Engineer: The target is a DUF1840 domain-containing protein from Betaproteobacteria: MLYKFKSKAAGDVIMTGPIGDAVLRTMGKEPGAKGIVLPADMPGAIAALESAVLAEEQARQQAEADARADGKTLPPREGVSLRQRAWPLVEMMKRAHAADEEIVWGV

The starting nanobody, numbered sequentially along its chain, is: QVQLQESGGGLVQAGGSLRLSCAASGSLSGVSAMTWYRQAPGKQREWVATMTIFGKTVYASSVEGRFTLSRDNAKNTVYLQMNSLKPEDTAVYYCNLGILFTAYWGQGTQVTVSS

Folding the sequences together gives this model.
Amino acid sequence: MLYKFKSKAAGDVIMTGPIGDAVLRTMGKEPGAKGIVLPADMPGAIAALESAVLAEEQARQQAEADARADGKTLPPREGVSLRQRAWPLVEMMKRAHAADEEIVWGV
Amino acid sequence: QVQLQESGGGLVQAGGSLRLSCAASGSLSGVSAMTWYRQAPGKQREWVATMTIFGKTVYASSVEGRFTLSRDNAKNTVYLQMNSLKPEDTAVYYCNLGILFTAYWGQGTQVTVSS
Repeated sequence: MLYKFKSKAAGDVIMTGPIGDAVLRTMGKEPGAKGIVLPADMPGAIAALESAVLAEEQARQQAEADARADGKTLPPREGVSLRQRAWPLVEMMKRAHAADEEIVWGV
Repeated sequence: QVQLQESGGGLVQAGGSLRLSCAASGSLSGVSAMTWYRQAPGKQREWVATMTIFGKTVYASSVEGRFTLSRDNAKNTVYLQMNSLKPEDTAVYYCNLGILFTAYWGQGTQVTVSS
């Protein structure tokens, strides 16, 4: 399953189902086949996603530091990071908010 | 497992003030943000304000200048101070806590602003 986010203000953003679900929950939205992000909701969604990305990176750095203190190294990161998957939608929301355009999927 | 307890709602006359609280307990590893939403009957839930763990606060244009976020780290509690309340602020207010790749919701607290 794929999410395809669309806005008049930007090119489409595509995510796998699991990543799209995670991103939507972080933005305070229910995962689902269709939905909308209104311009008025975008500043909060942007802040929440940016903070989640930074928190994930900080948690990884702390885990690496803790492992190093124990004389170990963490296994490599699995898959694509939240930043790599979420940032296109963050940029889309910034453009859509500036243009007063909504973002939709499944419609 | 995370638990959120909202409080501070009630009935107030227009121009009045209320302070909402959202207390968080349970596993808080990976917290990134705490957000207030509100939903009036027959309307979609709308975003009100967000506080990130990195010190950023943002407000919806409809409440900016009237609502203020603050926190008490010792109690793991975020407050929404609501001043100059208007009848259009009447709604159920929900606290949302962002952790890792998901978010947790409280049950909501009713705010009613009479004219």

Analyst: Every structure and binding outcome here is a computer prediction, not a measurement.

Engineer: If the starting binder acquires G30S+T50S+F54T+L100Y, which way would binding move?

Analyst: Sharply downward, the model predicts. The binder's Tyr100 gains a backbone hydrogen bond with target Thr26 and lies against Ala55 and Glu56. But binder position 54, whose phenylalanine covered target Ser51, Leu54, Ala55 and Gln58, now just grazes Leu54. The pose shifts and other contacts go, with no single edit clearly responsible.

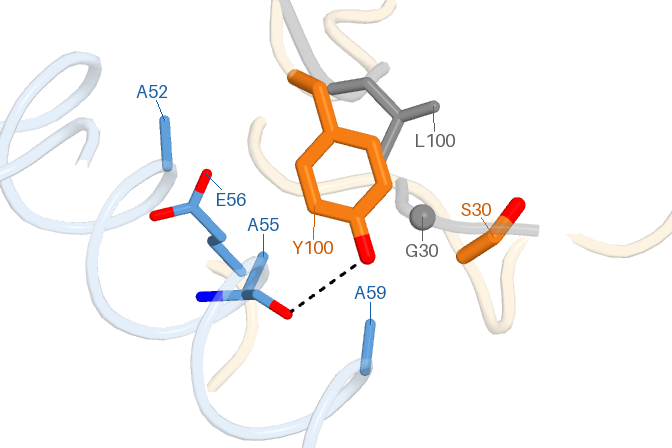
L100Y and G30S near target Ala52, Ala55, Glu56 and Ala59, with old side chains gray, new ones orange and target residues blue. Throughout, dashed lines are the polar contacts of just the one model drawn; only those that persist from model to model count as bonds in the text.

Engineer: Is binding lower or higher after F54L+F101L+T102I+A103K?

Analyst: Much lower in the prediction, with no reliable placement of the binder. Both phenylalanines shrink, including the binder's Phe101, which rests against target Glu56 and Leu82. A lysine also arrives near target Arg25, where like charges could repel.

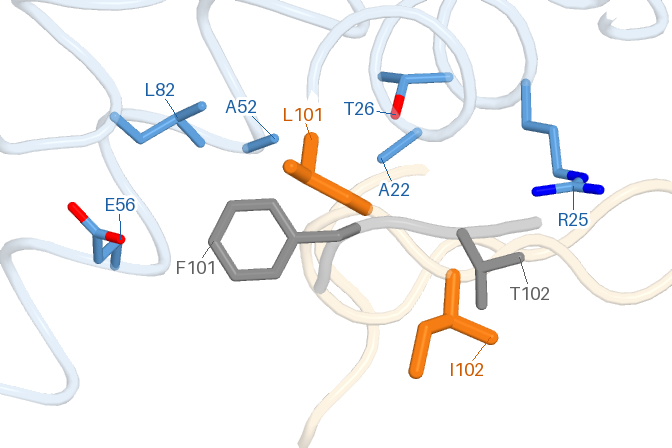
F101L and T102I with target Ala22, Arg25, Thr26, Ala52, Glu56 and Leu82.

Engineer: Any binding benefit from S32K?

Analyst: None. It's a large predicted liability, leaving no convincing pose. The binder's Ser32, in CDR1, nestles against target Ser51 and Ala52 and makes a backbone hydrogen bond with Ser51. A long, charged side chain probably cannot fit so close to that helix.

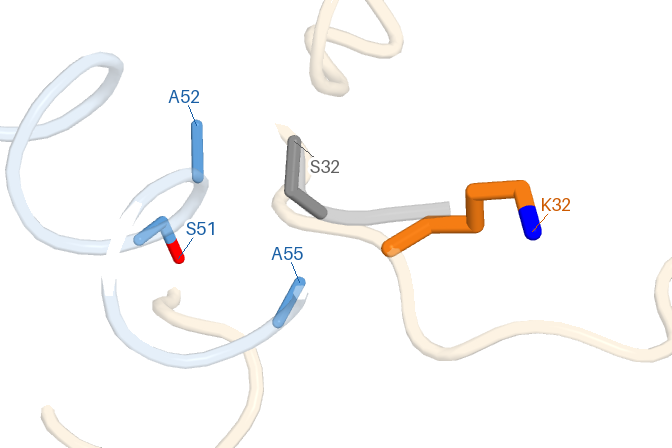
S32K beside target Ser51, Ala52 and Ala55.

Engineer: Where would S32W+F54Y+F101M+T102I take binding?

Analyst: Far downward, most likely, as the model cannot settle on a complex. Tryptophan in the binder's snug position 32 is a plausible cause, but the other edits cloud that reading.

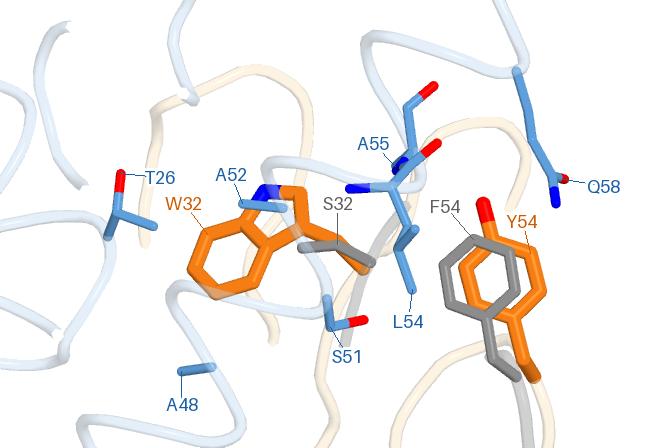
S32W and F54Y with target Ser51, Ala52, Leu54, Ala55 and Gln58.

Engineer: Is binding lower or higher after L100F?

Analyst: Neither; it's predicted to be essentially the same. The binder's Leu100, in CDR3, only brushes target Thr26 and Ala52. Phenylalanine adds a light touch on Ala59, apparently burying too little to matter, so leucine stays.

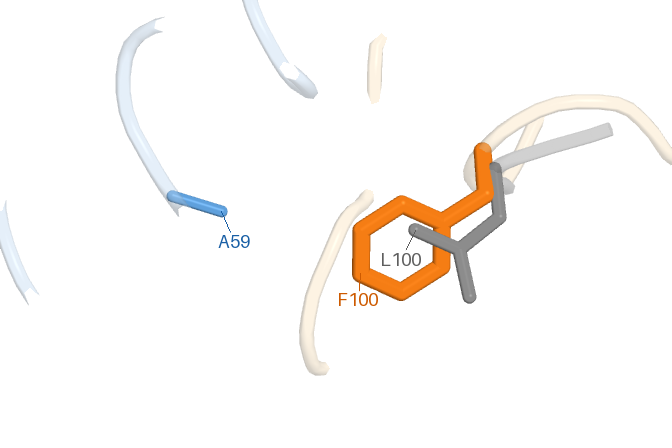
L100F near target Ala59.

Engineer: Does F101G bring any benefit?

Analyst: No, a heavy predicted loss, and the pose becomes uncertain. Glycine removes the binder's ring from target Glu56 and Leu82 and makes CDR3 more flexible. That suggests the position needs a substantial side chain.

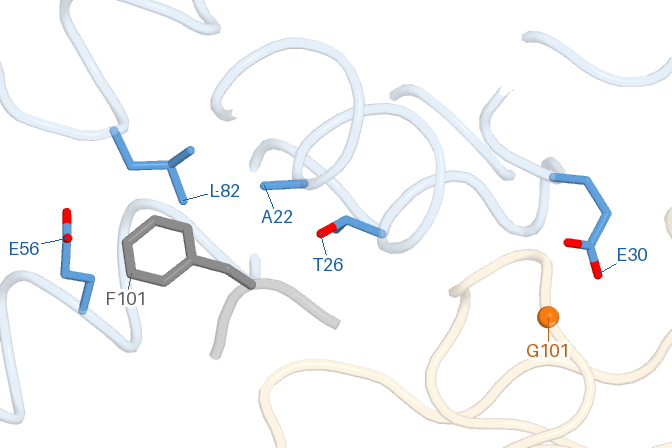
F101G laid onto the earlier pose, with target Ala22, Thr26, Glu56 and Leu82.

Engineer: If the running best acquires G98V, which way would binding move?

Analyst: Upward, by the prediction, so this becomes the running best. The binder's Gly98 had no stable contact, whereas valine sits against target Thr26, plausibly filling a gap and stiffening CDR3. Binder Ala33 now meets target Ala48, while binder Ile53 gains contact with Ala55 and a backbone hydrogen bond with Ser51. In exchange, binder Ser32 and Phe54 give up some contact along that helix.

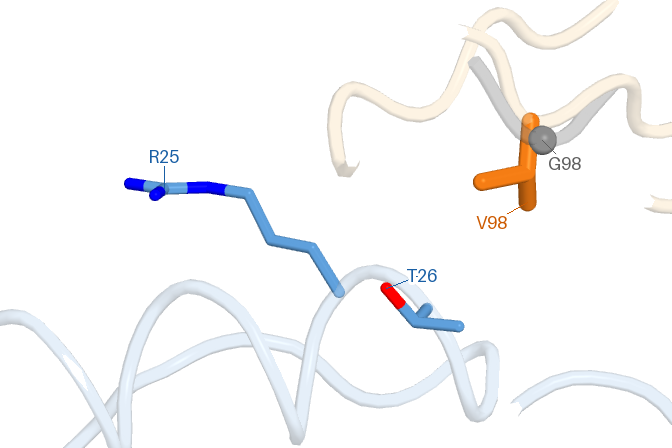
G98V beside target Arg25 and Thr26.

Engineer: Is binding lower or higher after I53T+F54H+V58F+V98H?

Analyst: Predicted far lower, without a dependable pose. Three hydrophobic binder residues that touch the target turn more polar, and position 58 grows bulkier beside target Pro43 and Ala47. Either kind of change could contribute.

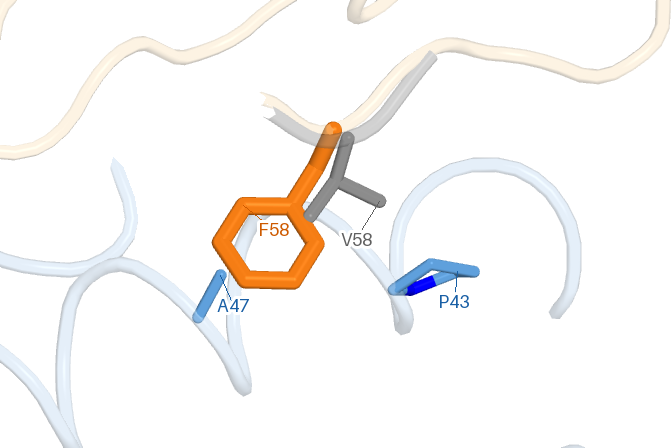
V58F laid onto the earlier pose, with target Pro43 and Ala47.

Engineer: Any benefit from S32E+T50N+V98K+A103S?

Analyst: None; predicted binding falls steeply and no clear complex emerges. Charges replace the binder's Ser32 and Val98, which sit against uncharged target Ala52 and Thr26. Burying them may be costly, though neither is isolated here.

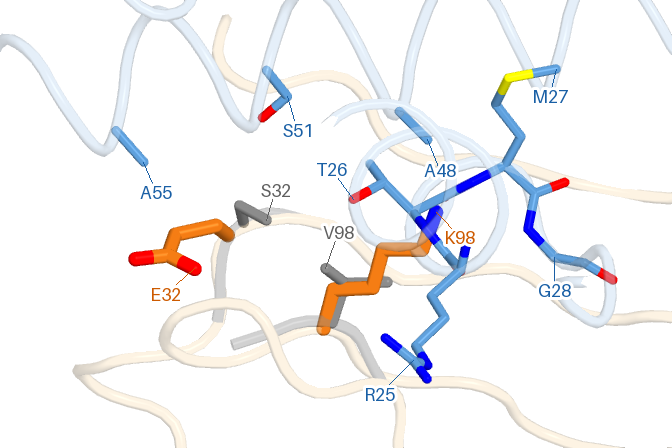
S32E and V98K laid onto the earlier pose, with target Arg25, Thr26, Ala48 and Ser51.

Engineer: Which way would S32A move binding?

Analyst: Probably nowhere; the prediction stays flat and serine is retained. The binder's Ala32 preserves the backbone hydrogen bond with target Ser51 and the contact with Ala52. Small size seems to matter here more than the hydroxyl.

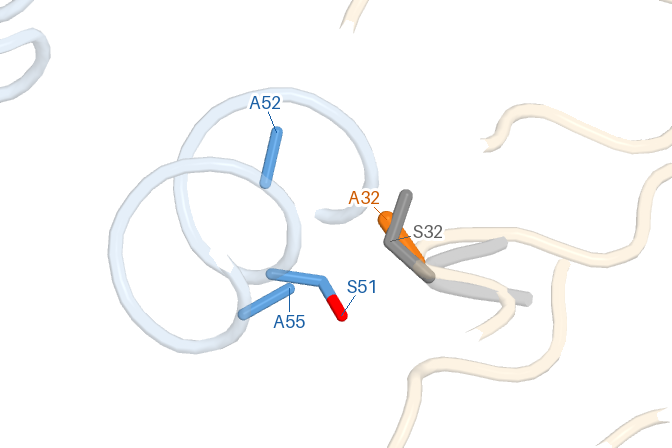
S32A beside target Ser51, Ala52 and Ala55.

Engineer: Is binding lower or higher after T50D?

Analyst: Much lower, as modelled, with no trustworthy pose. The binder's Thr50, in CDR2, only skims target Gly44. Aspartate there would probably lose access to water without finding a positive partner, so even a lightly contacting position can matter.

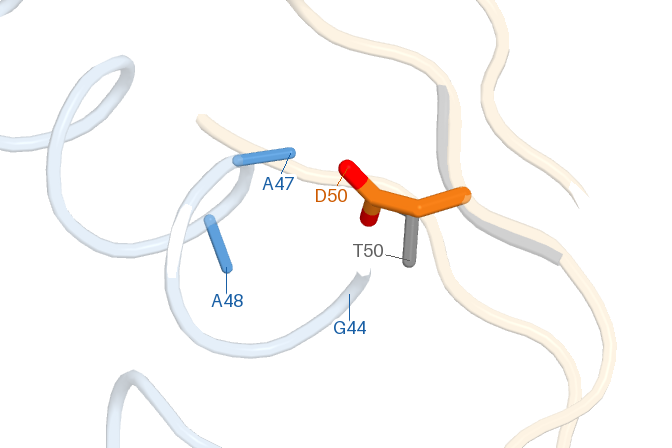
T50D laid onto the earlier pose, with target Gly44, Ala47 and Ala48.

Engineer: Any binding benefit from I53G?

Analyst: No predicted benefit, no harm, so isoleucine stays. Binder position 53 loses its hydrogen bond with target Ser51 and its contact with Ala55. However, the binder's Phe54 regains both residues, which may compensate.

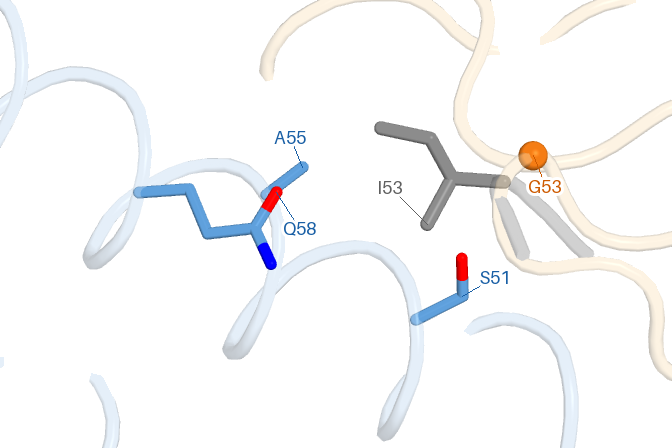
I53G with target Ser51, Ala55 and Gln58.

Engineer: Suppose the running best acquires A33L+T52I+I53P+F101G. Where does binding go?

Analyst: A long way down in the model, and the binder docks differently. Its residue 33 moves from target Ala48 to Ala59 and Ala63, and its residue 52 from Ala47 and Ser51 to Leu74 and Pro75. F101G was already damaging alone, so the others' share is unclear.

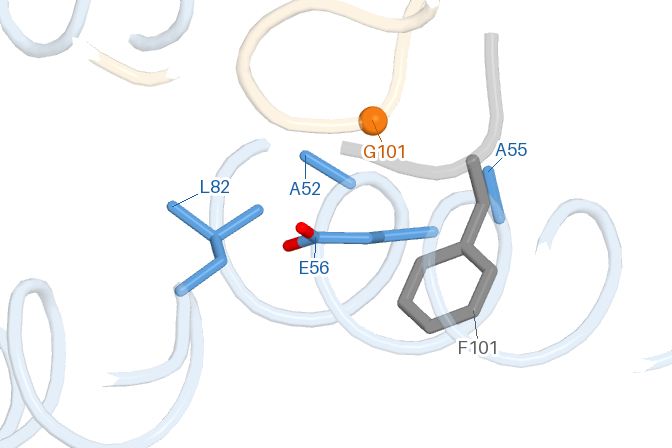
F101G with the old binder laid onto the new pose, near target Ala52, Ala55, Glu56 and Leu82.

Engineer: Is binding lower or higher after S32I+T52S+V58F+V98T?

Analyst: Far lower, the prediction says, again in a different pose. The binder's Ser52 hydrogen-bonds to target Glu56, and its Phe58 lies against Glu56, Ala59 and Arg60. These new contacts evidently don't make up for the old arrangement, including binder Val98's hold on target Thr26.

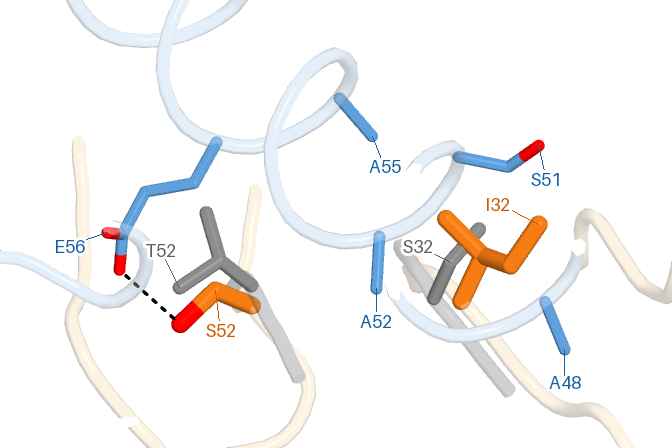
S32I and T52S with the old binder laid onto the new pose, near target Ser51, Ala52 and Glu56.

Engineer: Does F101M offer any benefit?

Analyst: Neither benefit nor harm is predicted, and phenylalanine stays. In the running best, that binder ring touches target Ala22, Ala52 and Leu82. Methionine keeps Ala22 and Leu82 and reaches Val23 and Thr26, suggesting that hydrophobic bulk suffices without aromaticity.

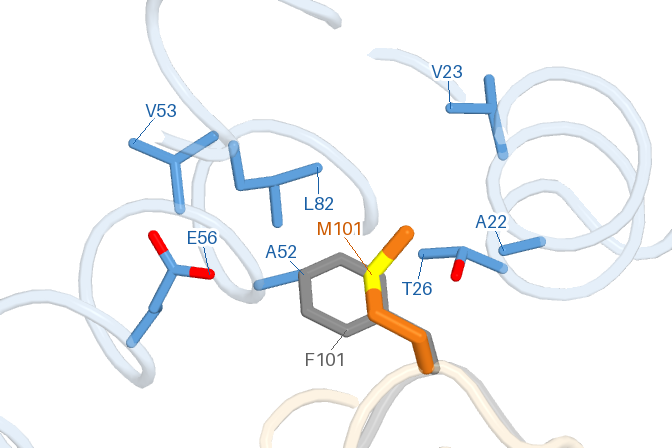
F101M among target Ala22, Val23, Thr26, Ala52 and Leu82.

Engineer: Which way would binding move with S32R+A33S+T52K+F101Y?

Analyst: Steeply downward, most likely; the model finds no firm placement. Long, charged side chains replace the binder's Ser32 and Thr52, both close against the target helix around Ser51. That echoes S32K, though the edits cannot be separated.

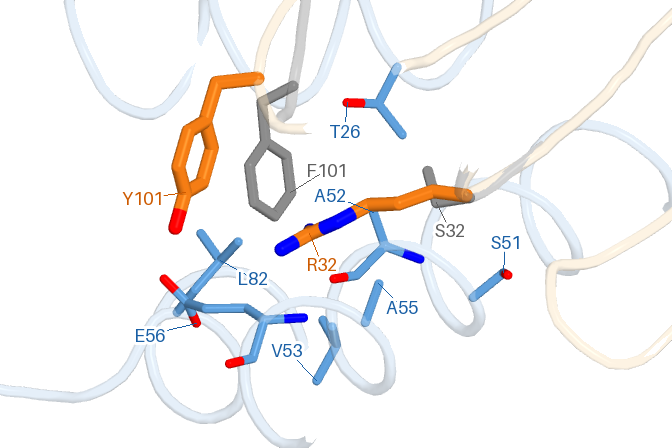
F101Y and S32R laid onto the earlier pose, with target Ser51, Ala52, Glu56 and Leu82.

Engineer: Is binding lower or higher after S32A+I53L+F54L+T57L?

Analyst: Higher in the prediction, making this the running best. The binder's Leu53 keeps the backbone hydrogen bond with target Ser51 and covers target Leu54 as well as Ala55. The binder's own Leu54 holds target Leu54 but loses Gln58, and binder Phe101 regains target Glu56. Binder Leu57 makes no lasting contact, and S32A was neutral alone. A better hydrophobic fit in CDR2 is plausible, but no single edit earns the credit.

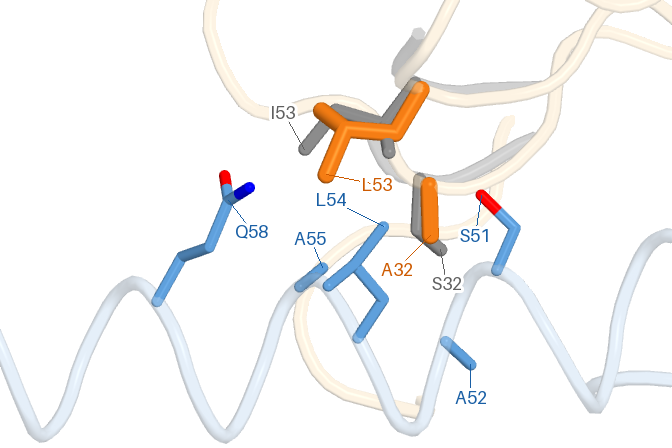
I53L and S32A with target Ser51, Ala52, Leu54, Ala55 and Gln58.

Engineer: Which design is best overall?

Analyst: The one carrying S32A+I53L+F54L+T57L+G98V, with a confidently modelled interface and far better predicted binding than the start: QVQLQESGGGLVQAGGSLRLSCAASGSLSGVAAMTWYRQAPGKQREWVATMTLLGKLVYASSVEGRFTLSRDNAKNTVYLQMNSLKPEDTAVYYCNLVILFTAYWGQGTQVTVSS

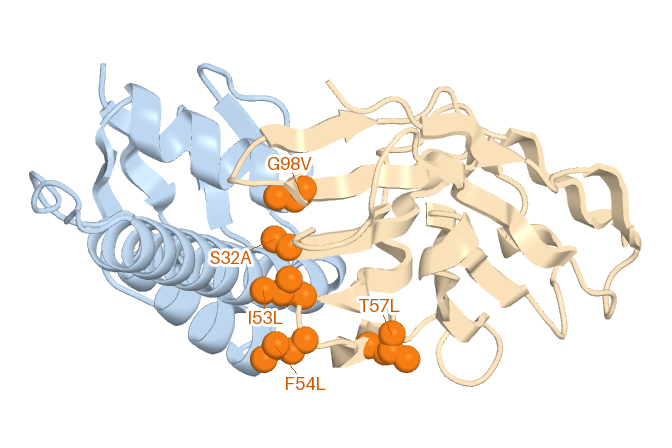
The whole final complex, with the target pale blue, the binder pale orange and side chains that differ from the start as orange spheres.

Engineer: What does this target want from a binder?

Analyst: The predictions favor a close, largely uncharged fit against its alanine-rich helix. On the binder, that means serine or alanine at 32 against target Ser51 and Ala52, with backbone hydrogen bonds to Ser51 from positions 32 and 53. The best design also has Ala33 and Thr52 against that helix, and leucines at 53 and 54 over target Leu54. In CDR3, the predictions favor valine at 98 against target Thr26 and a large hydrophobic residue, phenylalanine or methionine, at 101 against target Leu82.

The binder's framework contributes too, although no edit tests it. Its Tyr37 and Arg45 hydrogen-bond to the backbone of target Met27 and Gly28, its Trp47 covers target Asp41, Pro43 and Gly44, and its Trp105 rests on target Gly28.

The clearest things to avoid on the binder are lysine at 32, aspartate at 50 and glycine at 101. Other bulky or charged residues at 32, and polar ones at 98, are also disfavored, though only in combination with other edits.